# Nanobody substitutions against an archaeal PadR domain

The target was an archaeal transcription regulator PadR N-terminal domain-containing protein.

Target sequence: MATPLKNQHEPNMIENANQVQSQIIRGLRYFIVLNILKTQPIHGYGIITIIRKNFGIYLGPSSVYPLLNDLENWKYLDSTWETQSYHPKRIYKLTSQGQNLLSYLECSFGPMLMGTGTTGTTPPTVKE

Starting nanobody, numbered sequentially along the chain: EVQLVESGGGLVQAGGSLRLSCVASGISIEYHDMAWYRQPPGNERDWVATIAYKSTAYADSVKGRFTVSRDNAKNTLYLQMNSLEPEDTATYYCWDEMEDIWGQGTLVTVSS

Structure prediction before any mutation:
Amino acid sequence: MATPLKNQHEPNMIENANQVQSQIIRGLRYFIVLNILKTQPIHGYGIITIIRKNFGIYLGPSSVYPLLNDLENWKYLDSTWETQSYHPKRIYKLTSQGQNLLSYLECSFGPMLMGTGTTGTTPPTVKE
Amino acid sequence: EVQLVESGGGLVQAGGSLRLSCVASGISIEYHDMAWYRQPPGNERDWVATIAYKSTAYADSVKGRFTVSRDNAKNTLYLQMNSLEPEDTATYYCWDEMEDIWGQGTLVTVSS
Repeated sequence: MATPLKNQHEPNMIENANQVQSQIIRGLRYFIVLNILKTQPIHGYGIITIIRKNFGIYLGPSSVYPLLNDLENWKYLDSTWETQSYHPKRIYKLTSQGQNLLSYLECSFGPMLMGTGTTGTTPPTVKE
Repeated sequence: EVQLVESGGGLVQAGGSLRLSCVASGISIEYHDMAWYRQPPGNERDWVATIAYKSTAYADSVKGRFTVSRDNAKNTLYLQMNSLEPEDTATYYCWDEMEDIWGQGTLVTVSS
């Protein structure tokens, strides 16, 4: 039984929607990593795996490790060696400062998701 | 094809030094979590050292004597072994945690 060829219009619409979602997720990578660490301390490979499984995109080690390094240098994360397993793993976790940053970002993104946080469509209040 | 190839093993007298290399092909290891393991004759494979991004950790038996590092331009992981002891005699293996691949190993024999 031969499957009929689909016209380009239908496959392109699904692929285009996936592209938009992918770009949004990549733009939010710091926020996504902070949220993952809010729920559990975990090592770098674990973060990569969770992003792929939960968001359907791949951010490889070359994207994730510099980001973790930035957040740690800025004191939003700490890391320690876990030695209970046969192979020690470098475990990252949020600091109190990192938790505060995440809460601030959550408040900032809420209006954007409801369509009220964007600056381009809401007239500014005239200041005179 | 993704491969890890160790080299630099050999016979060395106690107190001596040796540098092992693990050359990766088919992948870049710059940001990978990687480790060295060793298997003494007739024993199980033991963890030696790990590098996770810029952080390193060592087994107690090798701390202060061994140093793990990598050269991103050569896509190579190193293990510098100083003050070698006969108990360090083993086949040394390189492991890439993210790919879950091992090299074939390189034999280090430390004689008294």

All structures and effects described here were computed from predictions of the interface, and none was measured.

## Step 1: Y31S

Y31S, in CDR1, lowered computed binding. The binder's Tyr31 had lain against Pro61, Ser62, Tyr65 and Pro66 on a target helix. Serine still reached Pro61 and Tyr65 but lost the rest, and was probably too small to cover this surface, even though the binder's Tyr53 picked up Pro66. The starting design remained the running best.

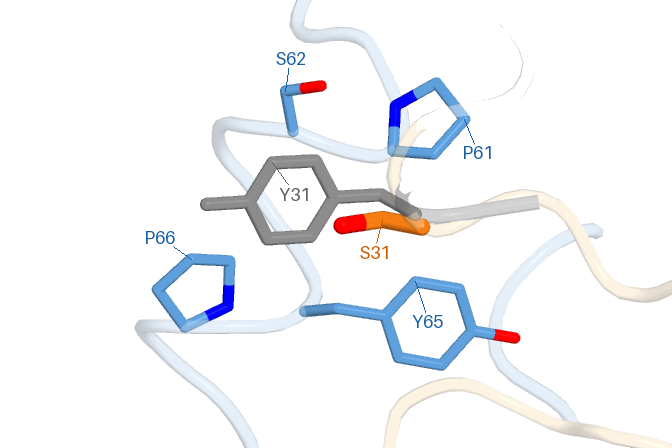
Y31S beside target Pro61, Ser62, Tyr65 and Pro66, with the old side chain in gray, the new one in orange and target residues in blue. Throughout, dashed lines are the polar contacts of just the one model drawn; the text goes by what most predictions agree on, which may be fewer bonds.

## Step 2: Y53S/T56Y/E97R

With Y53S/T56Y/E97R, predicted affinity rose, and this became the running best. In CDR3, Glu97 had hydrogen-bonded to target His87. Arginine, longer and rich in hydrogen-bond donors, lay against target His43 and Tyr45 and bonded to the backbone of His87 and Pro88.

In CDR2, Ser53 stayed against target Tyr65 and traded packing on Asn69 for a hydrogen bond, while Tyr56 kept the backbone bond to Trp81. The binder's Tyr37 and Ser55 also gained hydrogen bonds, to the target's Tyr86 backbone and Trp81 respectively. This step alone could not apportion the credit.

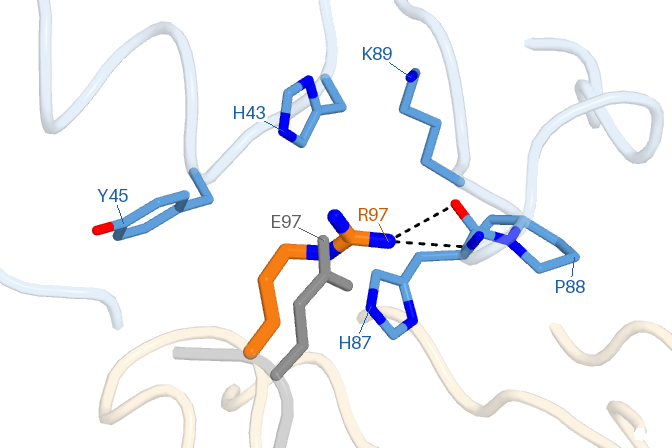
E97R among target His43, Tyr45, His87, Pro88 and Lys89.

## Step 3: S53Y/M98F

S53Y/M98F ranked higher than the running best and replaced it. The restored Tyr53 again rested on target Tyr65 and Asn69, giving up serine's hydrogen bond. In CDR3, Phe98 kept methionine's contacts with target Tyr45 and Pro61 and extended to Ile48. Both substitutions brought a ring against the target, and either could have been responsible.

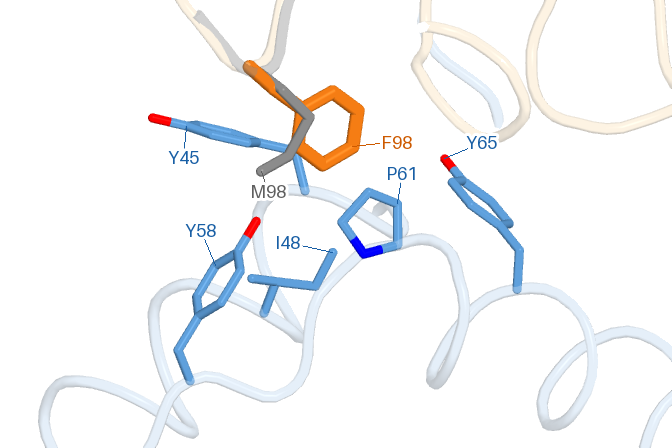
M98F with target Tyr45, Ile48, Tyr58, Pro61 and Tyr65.

## Step 4: Y56T

Y56T left computed binding about level, so Tyr56 was kept. Both residues bonded to target Trp81 through the binder's backbone, an interaction that needs no particular side chain.

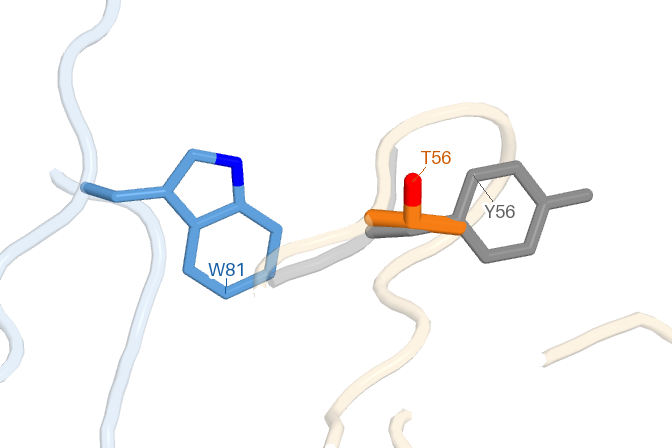
Y56T next to target Trp81.

## Step 5: Y56T/F98M

The pair Y56T/F98M also ranked about the same as the running best, which was retained. Thr56 kept the backbone bond to target Trp81, and Met98 held Tyr45 and Pro61 while losing Ile48. That contact apparently mattered little, pointing to Tyr53 as the likelier source of the gain in step 3.

This variant was also simply the starting design plus E97R. Since it matched a design that had already improved on the start, arginine by itself accounted for a predicted gain.

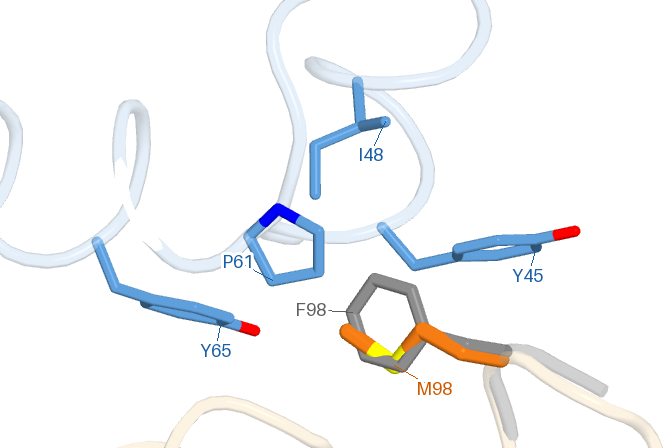
F98M with target Tyr45, Ile48, Pro61 and Tyr65.

## Step 6: T50F/Y56N

T50F/Y56N, both in CDR2, was expected to be a weaker binder and was set aside. Phe50 added target Pro88 to threonine's contact with Trp81, but Asn56 only grazed Trp81, without the backbone bond. The binder's Tyr53 gained a backbone bond to target Arg90, while Arg97 lost its bond to the His87 backbone. The bulky ring may have nudged the binder out of position, although the two substitutions were not separated.

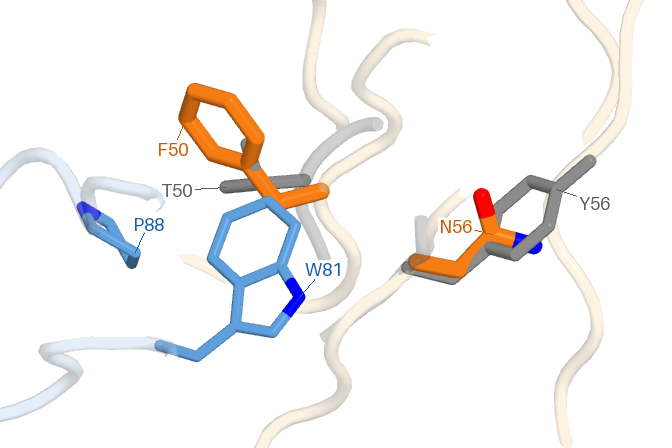
T50F and Y56N near target Trp81 and Pro88.

## Step 7: Y53E

Predicted affinity fell with Y53E, and Tyr53 stayed. Like serine earlier, glutamate touched target Tyr65 and hydrogen-bonded to Asn69. The binder's Ala52 gained contact with target Arg90, including a backbone bond, while Arg97 lost its bond to the His87 backbone. A ring lying across this part of the helix seemed more useful than a polar bond that must compete with water.

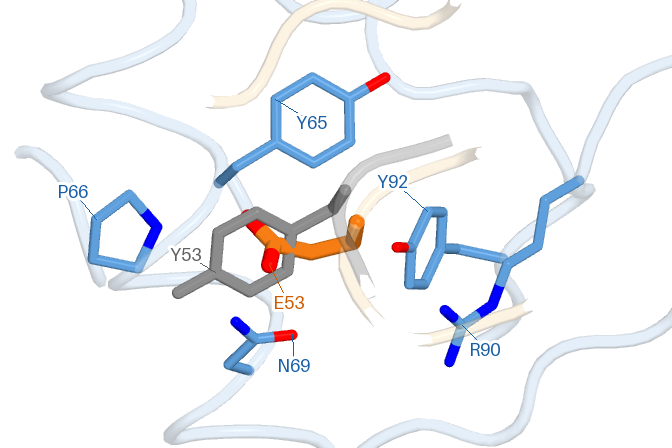
Y53E with target Tyr65, Pro66, Asn69, Arg90 and Tyr92.

## Step 8: A52P

A52P, in CDR2, sent computed binding sharply down and was dropped. Proline still touched target Trp81, as alanine had, but the binder's Ser55 lost both its packing and its hydrogen bond there, and Arg97 left target His43. Proline restricts the backbone and lacks an amide hydrogen, so it plausibly distorted the loop that presents Ser55.

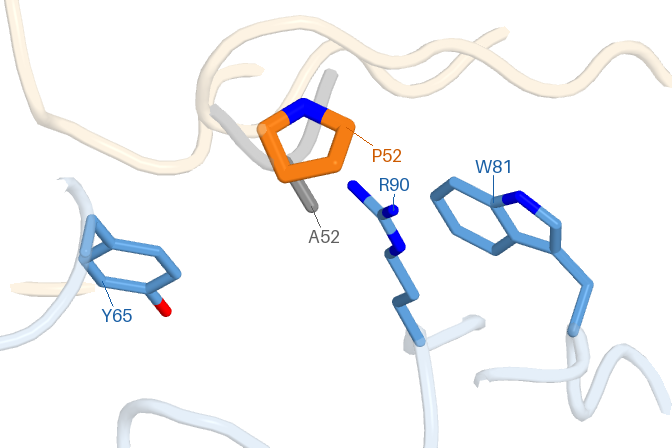
A52P beside target Tyr65, Trp81 and Arg90.

## Step 9: D33M/A57S/R97L

D33M/A57S/R97L ranked far lower and was not kept. The complex could not be modelled reliably, so only the old contacts offered clues. In CDR1, Asp33 had hydrogen-bonded to target Tyr65, and in CDR2, Ala57 had rested on Trp81. Neither methionine at 33 nor leucine at 97 could supply the previous side-chain hydrogen bonds, so separate anchors may have been lost together.

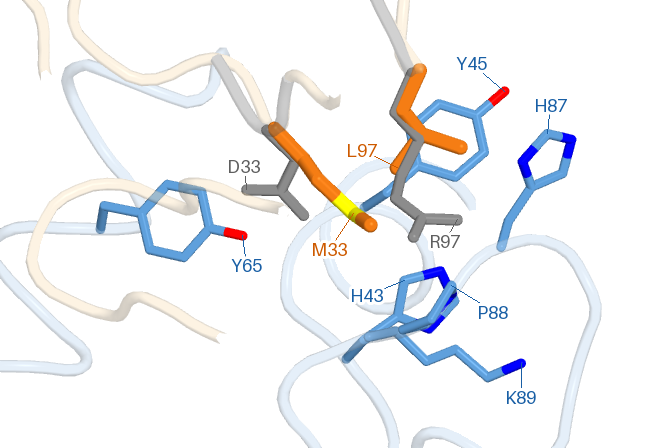
R97L and D33M laid onto the earlier design's pose, with target His43, Tyr45, Tyr65, His87, Pro88 and Lys89.

## Step 10: Y31V/D33G/S55I

Y31V/D33G/S55I was expected to reduce affinity greatly, leaving the running best in place. Its position on the target was again uncertain. Valine shrank the side chain covering target Pro61, Ser62 and Pro66, glycine removed the partner for Tyr65, and isoleucine removed the hydroxyl available to Trp81. Any of these could have contributed.

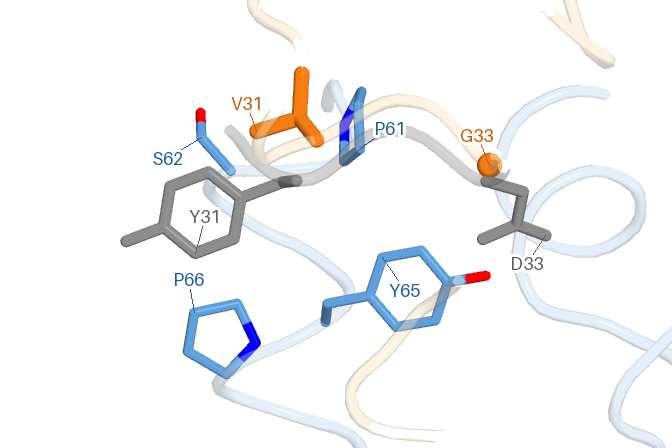
Y31V and D33G laid onto the earlier design's pose, with target Pro61, Ser62, Tyr65 and Pro66.

## Step 11: D33S

On its own, D33S lowered predicted affinity, so Asp33 was retained. Serine preserved a hydrogen bond to target Tyr65 but no longer packed against it. Aspartate's extra reach, and a carboxylate well suited to accepting a bond from a tyrosine hydroxyl, probably made it the better partner.

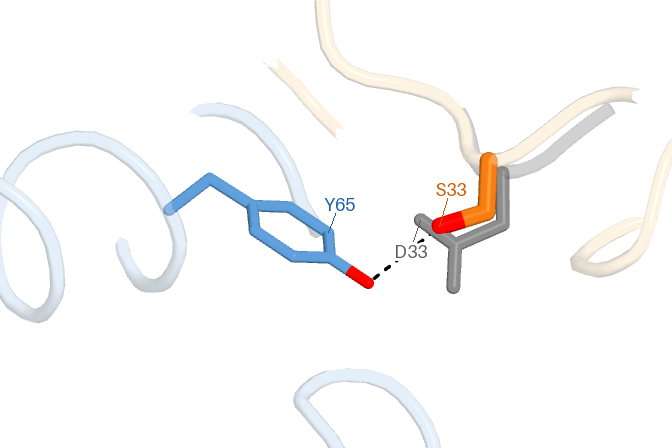
D33S facing target Tyr65.

## Step 12: Y31L/R97S/F98Y

Computed binding went down with Y31L/R97S/F98Y, and none of these substitutions was carried forward. Leu31 kept target Pro61 and Ser62 but lost Pro66. Ser97 made no lasting contact, and Tyr98 held only target Tyr45, perhaps because its hydroxyl suited the nonpolar Ile48 and Pro61 poorly. The binder's framework Arg45 also lost its backbone bond to target Tyr86, and Ser55 its bond to Trp81. The losses were too widespread to assign to one substitution.

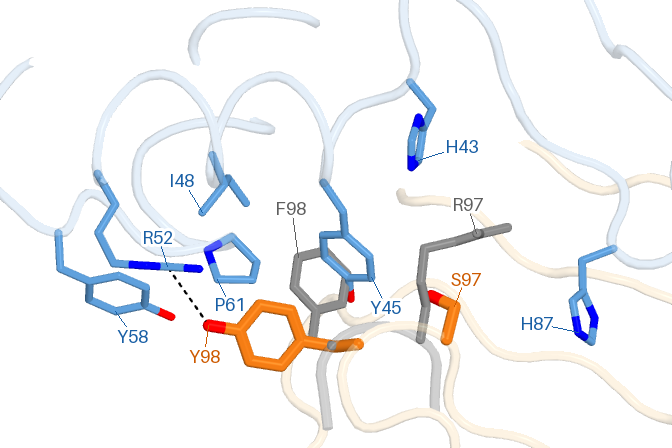
F98Y and R97S with target His43, Tyr45, Ile48, Arg52, Tyr58, Pro61 and His87.

## Step 13: Y56M

Y56M made no appreciable difference to predicted affinity, and the running best stood. Methionine kept the backbone bond to target Trp81, just as threonine and tyrosine had.

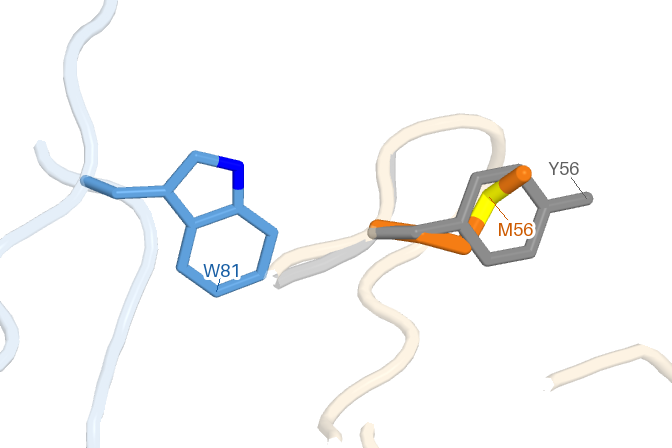
Y56M next to target Trp81.

## Step 14: A52V

A52V was expected to enhance affinity and became the running best. Alanine had touched only target Trp81, whereas valine also reached Tyr65 and Arg90, bridging the helix and the strands. Its extra methyl groups probably filled spare room without proline's backbone constraint. The gain came even though the binder's Ser55 lost contact with target Arg90 and Arg97 lost its bond to the His87 backbone. That bond was therefore dispensable here, and a doubtful explanation for the declines in steps 6 and 7.

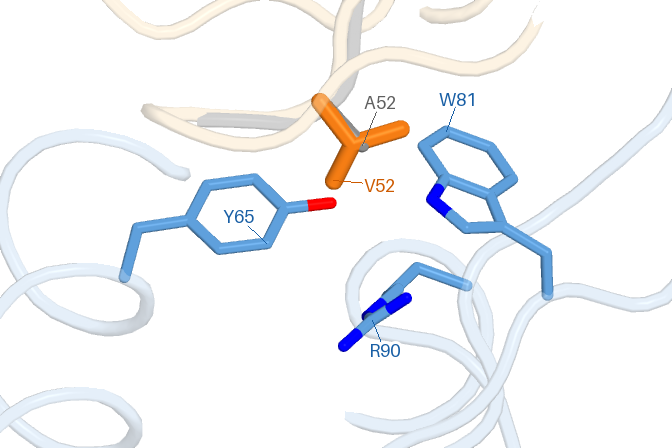
A52V among target Tyr65, Trp81 and Arg90.

## Step 15: W95Q/R97L

The CDR3 pair W95Q/R97L ranked lower and was discarded. Trp95 had lain against target His87, and Arg97 had engaged His43, Tyr45 and the Pro88 backbone, but neither replacement made a persistent contact. The binder's Tyr37 also left His87, and Ser55 lost its bond to Trp81. New contacts, including binder His32 with target Pro61 and binder Trp47 with His87, apparently did not make up for the weakened hold on the target loop.

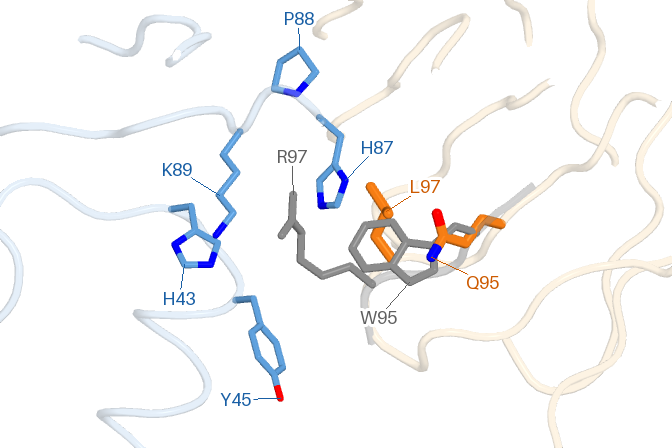
R97L and W95Q with target His43, Tyr45, His87, Pro88 and Lys89.

## Step 16: Y31F

Predicted affinity was essentially unchanged by Y31F, and Tyr31 stayed. Phenylalanine covered the same target residues, Pro61, Ser62 and Pro66. Taken with the serine result, this suggested that the ring did the work and the hydroxyl added little.

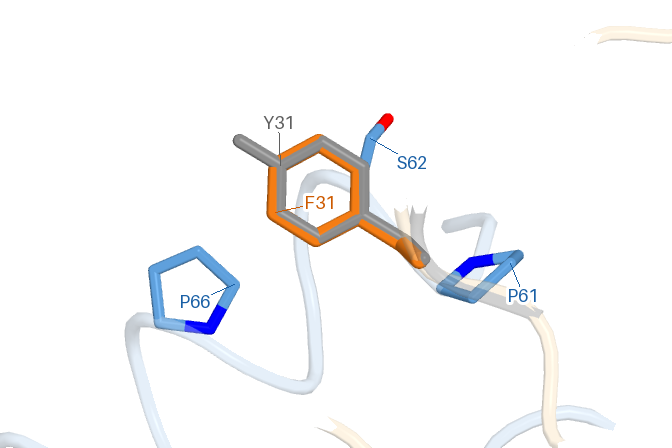
Y31F against target Pro61, Ser62 and Pro66.

## Step 17: Y53H/R97S/F98D

Y53H/R97S/F98D was expected to be a much weaker binder and was not adopted. No dependable binding arrangement emerged, so any explanation was tentative. Histidine offered target Tyr65 and Asn69 a smaller ring, serine lacked arginine's reach, and aspartate put a charge where Phe98 had met the largely nonpolar Tyr45, Ile48 and Pro61 of the target.

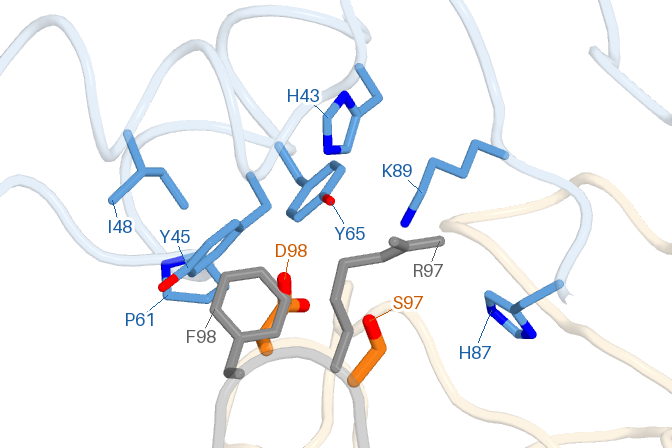
R97S and F98D laid onto the earlier design's pose, with target His43, Tyr45, Ile48, Pro61, Tyr65, His87 and Lys89.

## Step 18: Y56I

With Y56I, computed binding held about steady, and Tyr56 remained. Isoleucine lost the backbone bond and only brushed target Trp81, so even that bond appeared optional. Asn56 had behaved similarly in step 6, which made Phe50 the likelier cause of that decline, though it was never tried alone.

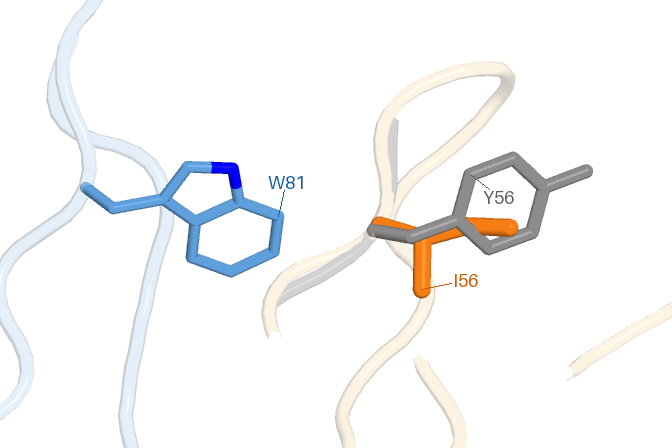
Y56I next to target Trp81.

## Step 19: D33L/S55D

D33L/S55D reduced predicted affinity and was not kept. Leu33 lost target Tyr65 and made only glancing contact with Pro88. Asp55 formed a salt bridge with target Arg90 and still packed on Trp81, but gave up serine's hydrogen bond. The binder's Val52 lost Arg90, and Arg97 lost His43 and the Pro88 backbone. The salt bridge and new packing by binder His32 and Tyr53 on the target helix did not offset these losses, though S55D alone remained untested.

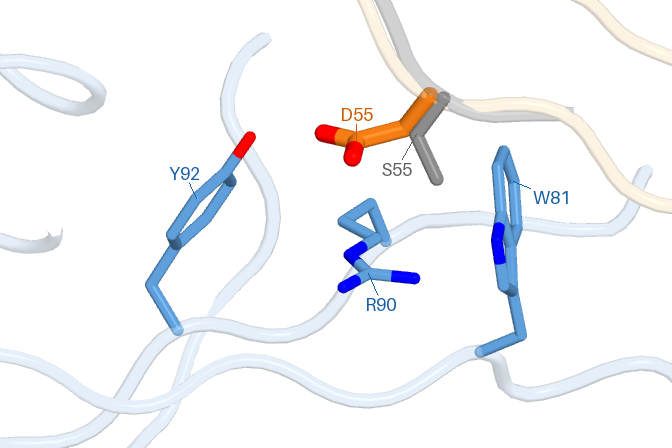
S55D with target Trp81, Arg90 and Tyr92.

## The final design

The best design overall came from step 14 and carried A52V/T56Y/E97R/M98F relative to the start. It ranked far higher than the starting nanobody, and its interface was predicted with confidence.

Final sequence: EVQLVESGGGLVQAGGSLRLSCVASGISIEYHDMAWYRQPPGNERDWVATIVYKSYAYADSVKGRFTVSRDNAKNTLYLQMNSLEPEDTATYYCWDRFEDIWGQGTLVTVSS

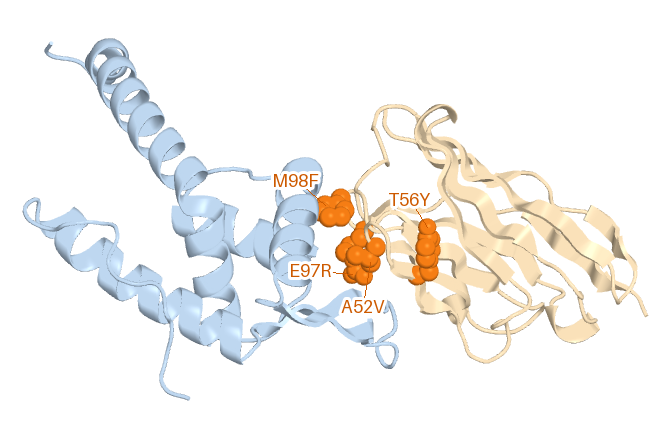
The final complex, with the target in pale blue, the binder in pale orange and side chains that differ from the start as orange spheres.

## What this target wants from a binder

Along the target helix from Pro61 to Asn69, the predictions favored an aromatic ring at binder position 31, either tyrosine or phenylalanine, along with Tyr53 and an Asp33 bonded to target Tyr65. The neighboring target patch around Tyr45 and Pro61 suited a nonpolar residue at binder position 98, with methionine and phenylalanine ranking alike.

Around target Trp81, they favored a compact, branched valine at binder position 52, accompanied by the small Thr50, Ser55 and Ala57, although those three were never varied alone. Position 56 tolerated tyrosine, threonine, methionine and isoleucine.

At the target loop from Tyr86 to Pro88, the favored residue was binder Arg97, long enough to lie against target His43 and Tyr45 while bonding to the loop's backbone. The binder's Trp95 and framework Tyr37, Arg45, Trp47 and Trp102 also held this loop, but the framework residues were not varied.

The predictions argued most directly against proline at binder position 52, serine at 31 or 33, and glutamate at 53. With less certainty, since these came in combinations, they also disfavored a bulky residue at 50, nonpolar residues at 33, a charge at 98, and replacing Trp95 or Arg97.